Client: The target is a sensory transduction regulator from Cellulomonas.

Target sequence: MSTAITAYRDAVLMASDSGYCPPDAVLSQIHSALRGAVPRFVSLVANLDDSTPPRANGLLVVFTDSLVAHVTFARMPGNDADTDAVGPFTVEVARRTALTSLSIIYQTNHDSAYDVSVGALAPSARIILKYTGFSAELAITKAGTEHDVDALYAALLTELA

Starting minibinder: MKKHLKKAKELREYFKNGGDPRETMREVLKVVKKAIRRIGDKDEEDVAELFSILKEFSNLLQSKKVNSPENKKKIDELFEELIKVIEKQQNQ

Folding the sequences together gives this model.
Amino acid sequence: MSTAITAYRDAVLMASDSGYCPPDAVLSQIHSALRGAVPRFVSLVANLDDSTPPRANGLLVVFTDSLVAHVTFARMPGNDADTDAVGPFTVEVARRTALTSLSIIYQTNHDSAYDVSVGALAPSARIILKYTGFSAELAITKAGTEHDVDALYAALLTELA
Amino acid sequence: MKKHLKKAKELREYFKNGGDPRETMREVLKVVKKAIRRIGDKDEEDVAELFSILKEFSNLLQSKKVNSPENKKKIDELFEELIKVIEKQQNQ
Repeated sequence: MSTAITAYRDAVLMASDSGYCPPDAVLSQIHSALRGAVPRFVSLVANLDDSTPPRANGLLVVFTDSLVAHVTFARMPGNDADTDAVGPFTVEVARRTALTSLSIIYQTNHDSAYDVSVGALAPSARIILKYTGFSAELAITKAGTEHDVDALYAALLTELA
Repeated sequence: MKKHLKKAKELREYFKNGGDPRETMREVLKVVKKAIRRIGDKDEEDVAELFSILKEFSNLLQSKKVNSPENKKKIDELFEELIKVIEKQQNQ
């Protein structure tokens, strides 16, 4: 068992509001697609269904130092489920330098305004990223709880230069 | 660490007093994640234990039987483990 697979699982658990994490078989394929690189940032959106145990439809984004993975899946079992039940999923990989645009969407329905004077995103902001070679744009949200999004945002701005 | 310890103890008492188990699990996940971030790479063993605790609480949040006597006991044991790690870190 690789320490790097554990690092991917830990990073996904840190990103998961619902506690969902895909099976180790999925994490192993993402690790392989990213050439075994250390995960630097993970974003997960997972919608759990009514199954017992629940399965997820979702999107997982993994950034390393040089690569970004965009993973989509449907009805994916949880990390503690039998890996033989893993259905099809897609892994798209691009170089981080393939970033072509960054858009910020600000929410205006926040109960109070933050005085963000320097270098940080508003708590409700969404970052929309486009990469050459990806089938869809990526959305990353800062729900006011993820300090790591500000660091990623700063790095992404540098990369567009 | 004082703030995280206080919150963990409050959530444990809320749960013991009949508080909503899913609300409790969502809030304790936040406490565990904040503790992990605070320790960072200063103590790899305690961080590994907190990730194990995080995984266990995450699995319980997804469980449809979170109110079972077995799971209630497991939840209280996980709170004890979490509080021990946070107390150790506060005393360093």

Consultant: Every structure and outcome here is a computed prediction, not a laboratory measurement.

Client: Suppose the binder takes Lys33 to Met, Phe51 to Leu and Lys55 to Met. Is that an upgrade?

Consultant: No, a large predicted downgrade. In the starting binder, Lys33 hydrogen-bonds to the backbone of target Met14 and Ser16, Phe51 rests against target Asp10 and Met14, and Lys55 hydrogen-bonds to target Asn79. Methionine cannot replace those bonds, but the mutant has no reliable placement, so no single mutation can be blamed.

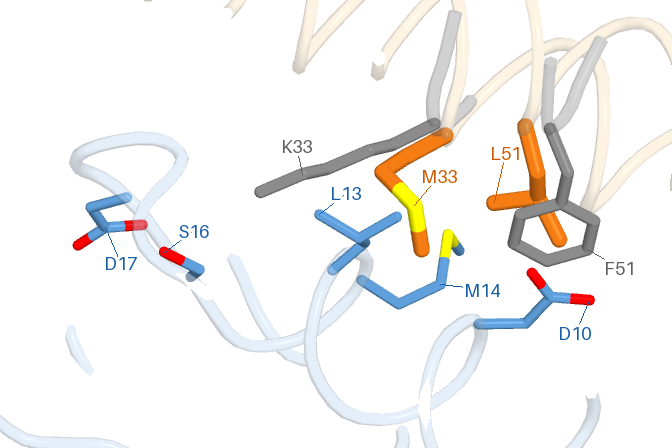
Lys33 to Met and Phe51 to Leu, overlaid on the earlier pose near target Asp10, Met14 and Ser16, with old side chains gray, new ones orange and target residues blue. Dashes in these pictures mark polar contacts in a single prediction; the text follows the consensus of the predictions, so the two can differ.

Client: Is Arg22 to Lys predicted to strengthen or weaken binding?

Consultant: Neither; predicted binding stays about the same. In this pose, neither side chain makes a lasting target contact from helix 2, and the charge is preserved. The starting design remains the parent sequence.

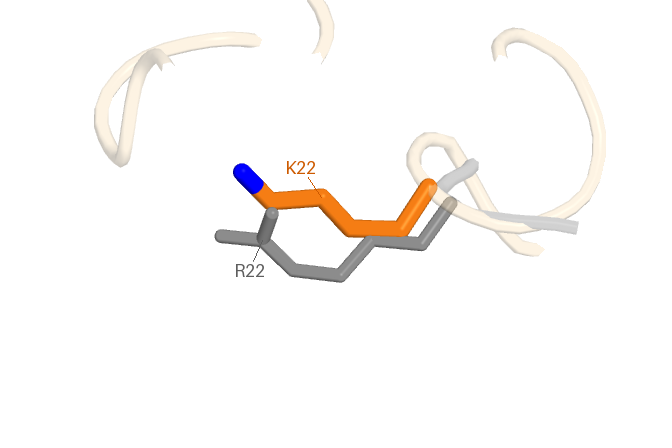
Arg22 to Lys, with no target residue near enough to draw.

Client: How would you categorise Gln62 to Leu: affinity-enhancing, reducing or neutral?

Consultant: Affinity-enhancing, as modelled. Gln62, in helix 3, only skims target Ser18, Gly19, Tyr20, Leu48 and Pro54. Leucine settles against Pro54, plausibly because a nonpolar side chain suits this partly hydrophobic patch.

The binder also shifts. Its Arg22 now reaches target Pro54 and hydrogen-bonds to the backbone of target Asp49 and Ser51, while its Lys55 and Ser58 lose some packing. This mutant becomes the parent sequence.

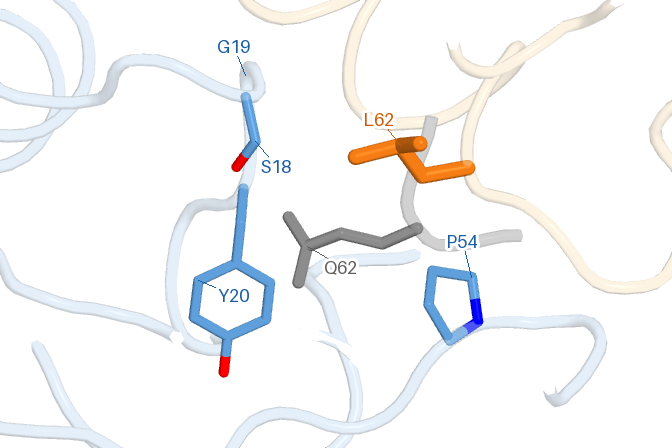
Gln62 to Leu, with the old binder overlaid on the new pose, near target Ser18, Gly19, Tyr20 and Pro54.

Client: Is binding worse or better with Met25 to Ile, Arg37 to Tyr and Phe51 to Leu?

Consultant: Worse, by prediction. In helix 2, Ile25 loses methionine's contact with target Gly19, and Tyr37 trades a glancing touch on target Met14 for equally faint ones on target His147 and Asp148. Leu51 keeps phenylalanine's partners. The pose moves, adding some helix 3 packing but costing binder Arg22 its hydrogen bonds, which may contribute to the decline.

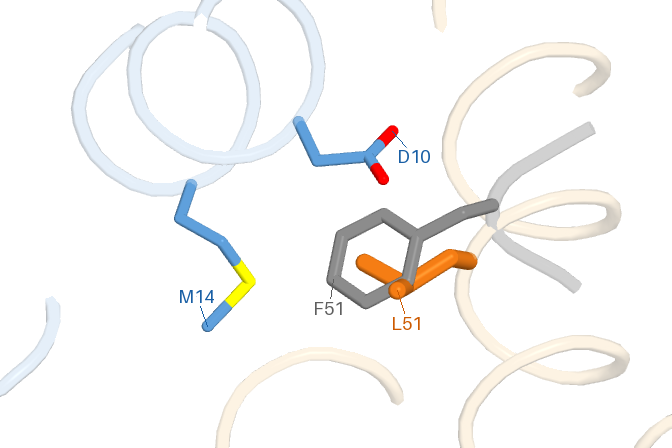
Phe51 to Leu beside target Asp10 and Met14.

Client: Would Arg22 to Lys, Leu29 to Ala and Ser58 to Asn together be an upgrade?

Consultant: Yes, a predicted upgrade. Lys22 gives up arginine's bond to target Ser51, keeps the Asp49 and Pro54 contacts, and adds packing with target Leu48 and a salt bridge to target Asp50. Leu29 lay against target Asp17, Ser18 and Gly19, whereas alanine just grazes Gly19. Asn58 keeps serine's hydrogen bond to the Gly19 backbone and also meets target Tyr20.

Elsewhere, binder Arg26 reaches target Ser18, and binder Leu62 moves from target Pro54 to Tyr20 and Leu48. Less bulk at position 29 may let the neighbours settle, though the credit belongs to the set. All three mutations join Leu62 in the parent sequence.

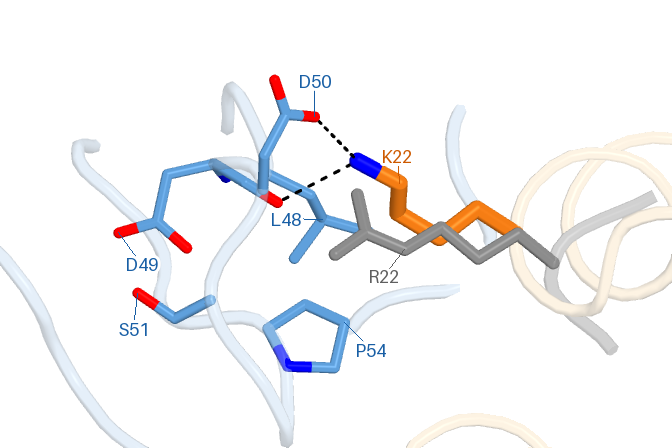
Arg22 to Lys beside target Leu48, Asp49, Asp50, Ser51 and Pro54.

Client: Should Ile36 to Pro, Leu54 to Ile and Lys55 to Arg strengthen or weaken binding?

Consultant: They are predicted to weaken it greatly. Lys55 sits near the like charge of target Arg9, and arginine finds a salt bridge to target Asp10, while Ile54 keeps leucine's contact with target Leu13. But Pro36 loses isoleucine's contact with target Met14. Proline also lacks the backbone NH that a helix needs, so disruption of helix 2 could outweigh the new bridge.

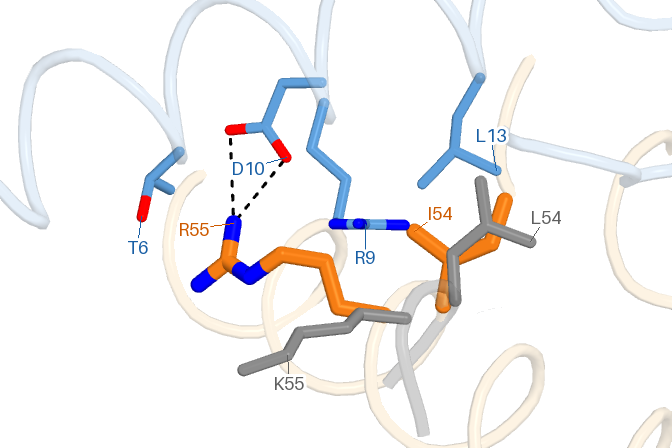
Lys55 to Arg and Leu54 to Ile near target Thr6, Arg9, Asp10 and Leu13.

Client: Which category fits Lys22 to Arg, Lys55 to Ser and Asn58 to Ser?

Consultant: Affinity-neutral, in the predictions. Arg22 regains the backbone bond to target Ser51 but drops the Asp50 bridge and Leu48 contact. Ser58 keeps the bond to target Gly19 without reaching Tyr20. Ser55 removes a positive charge beside target Arg9, which may offset those losses. The parent sequence stays.

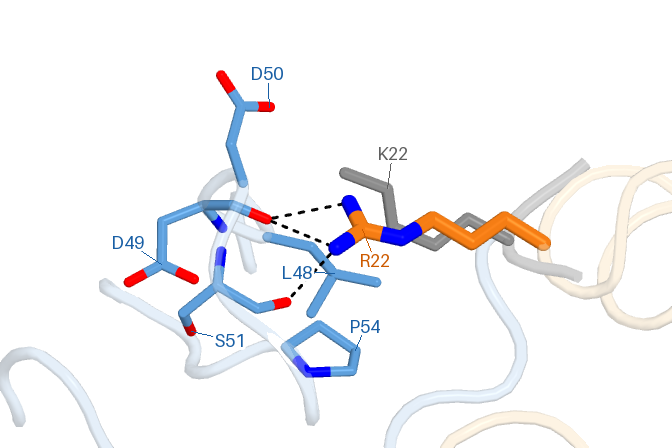
Lys22 to Arg beside target Leu48, Asp49, Asp50, Ser51 and Pro54.

Client: Is binding worse or better with Phe51 to Lys?

Consultant: Predicted binding is worse. Phenylalanine, in helix 3, covers target Asp10 and Met14; lysine keeps only Asp10 and forms no salt bridge with it. Binder Arg37 gains a bridge to target Glu146, but that apparently cannot repay the lost hydrophobic cover on Met14.

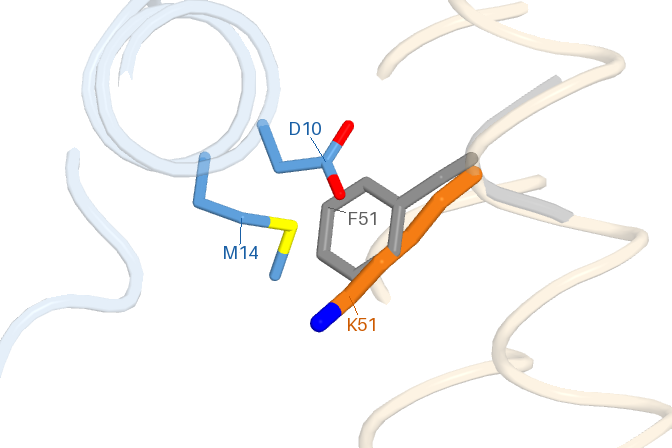
Phe51 to Lys beside target Asp10 and Met14.

Client: Suppose Ala29 to Asn is swapped in. Is that an upgrade?

Consultant: No, a predicted downgrade. Where alanine only brushes target Gly19, asparagine presses against it and hydrogen-bonds to the backbone of target Ser16 and Asp17. These added contacts do not explain the decline. Perhaps burying an amide costs more than its bonds return, or the extra bulk fits poorly against this loop.

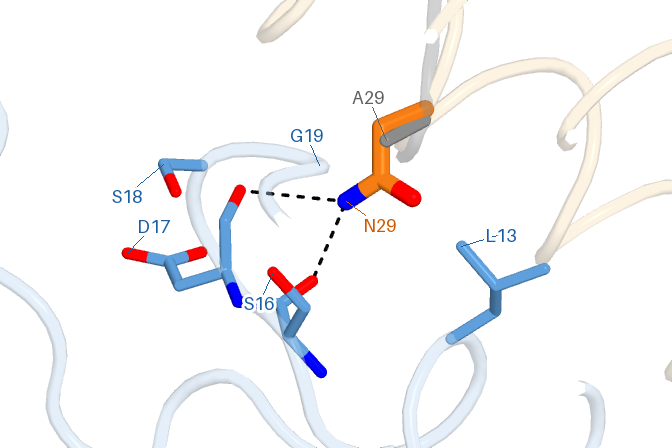
Ala29 to Asn near target Leu13, Ser16, Asp17, Ser18 and Gly19.

Client: Do Phe51 to Ser, Asn58 to Ala and Asn59 to Met strengthen or weaken binding?

Consultant: They are expected to weaken it sharply. Ser51 reaches neither target Asp10 nor Met14. Ala58 loses the hydrogen bond to target Gly19 and the contact with Tyr20, and Met59 gives up a faint touch on target Asn79. Binder Ile36 and Leu62 also leave target Met14 and Tyr20, respectively. Thinning both patches at once is a likely cause.

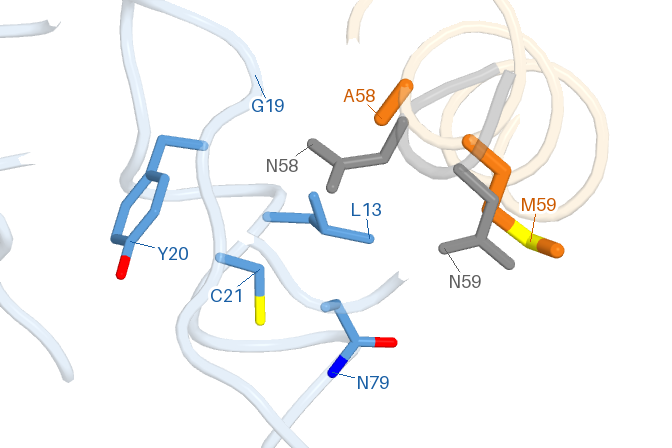
Asn58 to Ala and Asn59 to Met near target Leu13, Gly19, Tyr20 and Asn79.

Client: How would you categorise Lys22 to Phe, Met25 to Arg and Lys64 to Met?

Consultant: Strongly affinity-reducing, as computed. Phe22 loses all of lysine's contacts, including the bridge to target Asp50. Arg25 exchanges packing against target Gly19 for a backbone bond to target Asp17. Met64, in a binder loop, still touches target Thr52 but loses Pro53 and the bridge to Asp82. The pose shifts, and binder Leu62 leaves its hydrophobic partners. Removing two positive charges that face acidic residues probably contributes.

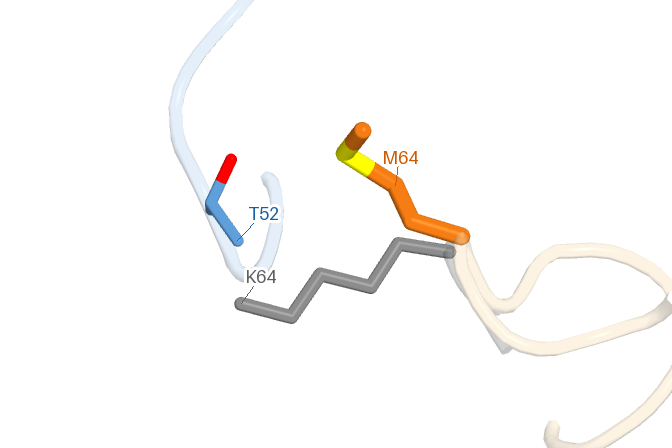
Lys64 to Met, with the old binder overlaid on the new pose, beside target Thr52.

Client: Is binding worse or better with Ile36 to Leu?

Consultant: Worse, according to the prediction. Both side chains lie against target Met14, so the contacts give no explanation. Isoleucine's branching close to the backbone may simply fit this spot better.

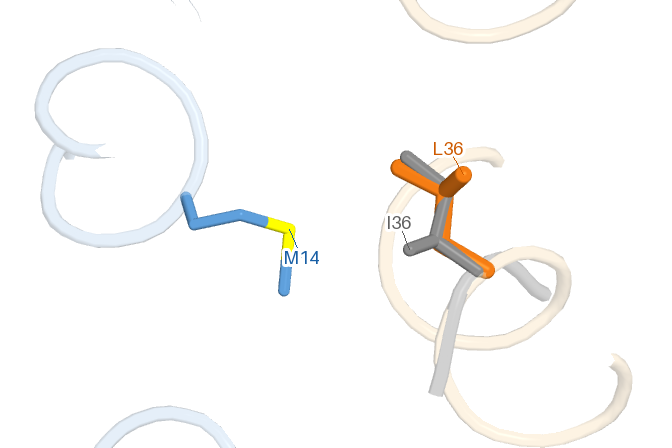
Ile36 to Leu beside target Met14.

Client: Would Ala8 to Val, Ala29 to Leu and Asn58 to Ser be an upgrade?

Consultant: No, a large predicted downgrade. Position 8, in helix 1, stays clear of the target either way. Leu29 again lies against target Asp17, Ser18 and Gly19, and Ser58 keeps its Gly19 bond but loses target Tyr20. Binder Lys22 loses its bridge to target Asp50, and binder Arg26 leaves target Ser18. Since Ser58 also appears in a neutral mutant, bulk at position 29 is a reasonable suspect, though it is not isolated here.

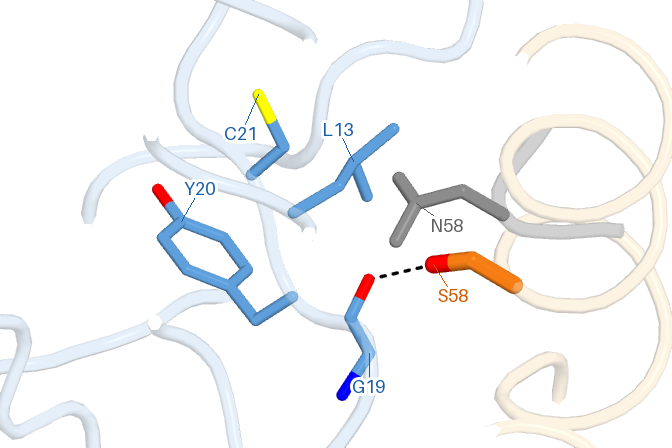
Asn58 to Ser near target Leu13, Gly19, Tyr20 and Cys21.

Client: Are Lys33 to His, Lys34 to Arg and Lys55 to Leu predicted to strengthen or weaken binding?

Consultant: Predicted to weaken it greatly. In the parent sequence, Lys33 lies along target Met14 and Glu146 and bonds to the Ser16 backbone, Lys34 forms a salt bridge with Glu146, and Lys55 touches target Arg9. The mutant has no dependable pose to compare. Histidine may lack the reach and charge needed at position 33, but the three effects cannot be separated.

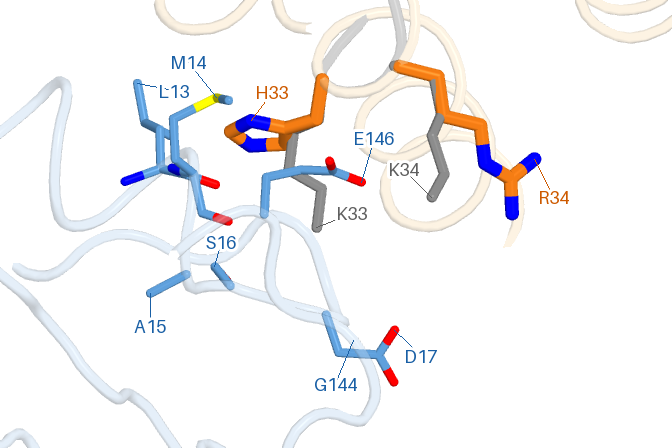
Lys33 to His and Lys34 to Arg, overlaid on the earlier pose near target Met14, Ser16 and Glu146.

Client: Which category fits Met25 to Val?

Consultant: Affinity-reducing, by a large predicted margin. Methionine rests against target Gly19, while the shorter valine only skims Ser18 and Gly19. Binder Lys64 also loses its bridge to target Asp82. Glycine leaves its backbone exposed, and a long, flexible, nonpolar side chain seems best able to reach and cover it.

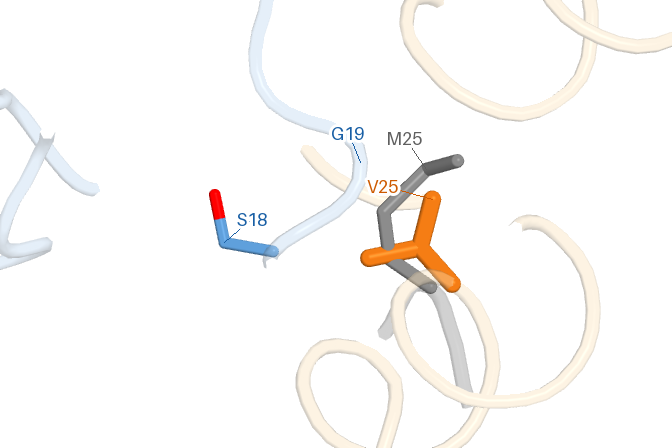
Met25 to Val beside target Ser18 and Gly19.

Client: Is binding worse or better with Phe51 to Gly?

Consultant: Much worse, as modelled. Both contacts, with target Asp10 and Met14, vanish, and a new touch between binder Asn58 and target Leu13 does not compensate. Glycine probably leaves a gap and may loosen helix 3 too.

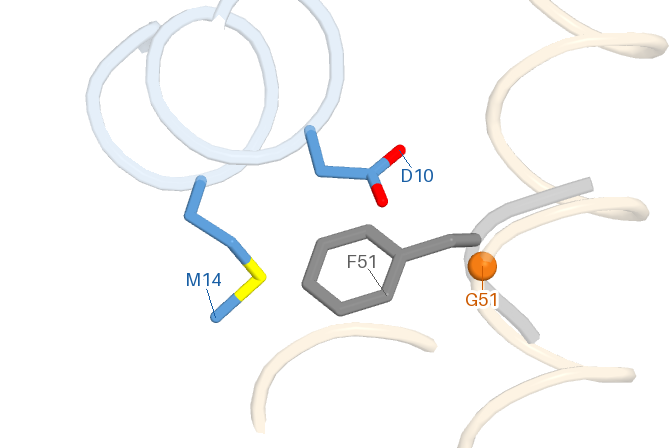
Phe51 to Gly beside target Asp10 and Met14.

Client: Which design is best overall?

Consultant: The one carrying Arg22 to Lys, Leu29 to Ala, Ser58 to Asn and Gln62 to Leu. It is predicted to bind far better than the start, with a confidently modelled interface.

Final sequence: MKKHLKKAKELREYFKNGGDPKETMREVAKVVKKAIRRIGDKDEEDVAELFSILKEFNNLLLSKKVNSPENKKKIDELFEELIKVIEKQQNQ

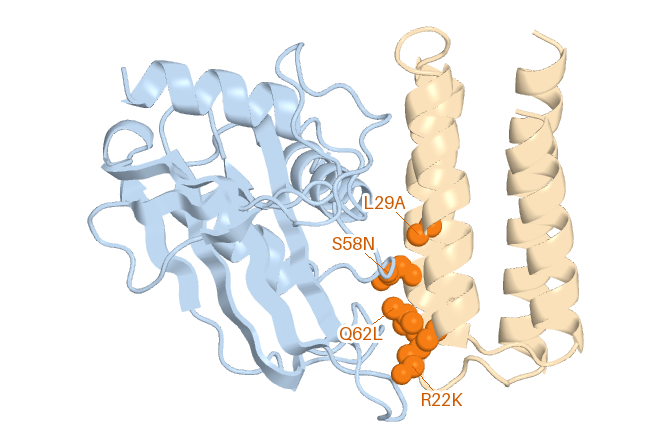
The whole final complex, with the target pale blue, the binder pale orange and side chains that differ from the start as orange spheres.

Client: What does this target want from a binder?

Consultant: The predictions favor hydrophobic cover on the target helix, with binder Phe51 and Ile36 against Met14 and binder Leu54 against Leu13. Along the target's Ser16 to Tyr20 loop, they favor a long nonpolar Met25, a small Ala29 and a hydrogen-bond donor such as Asn58, with Leu62 against target Tyr20 and Leu48.

Around these, the best design sets positive side chains against acidic target residues: Lys22 at Asp50, Lys64 at Asp82, and Lys33, Lys34 and Arg37 near Glu146. The evidence for individual charges is weaker, since it comes mostly from combined mutations.

The predictions argue against shrinking or charging position 51, shortening Met25, enlarging Ala29, and replacing Ile36, even with leucine. Extra hydrogen bonds or salt bridges do not by themselves ensure better predicted binding.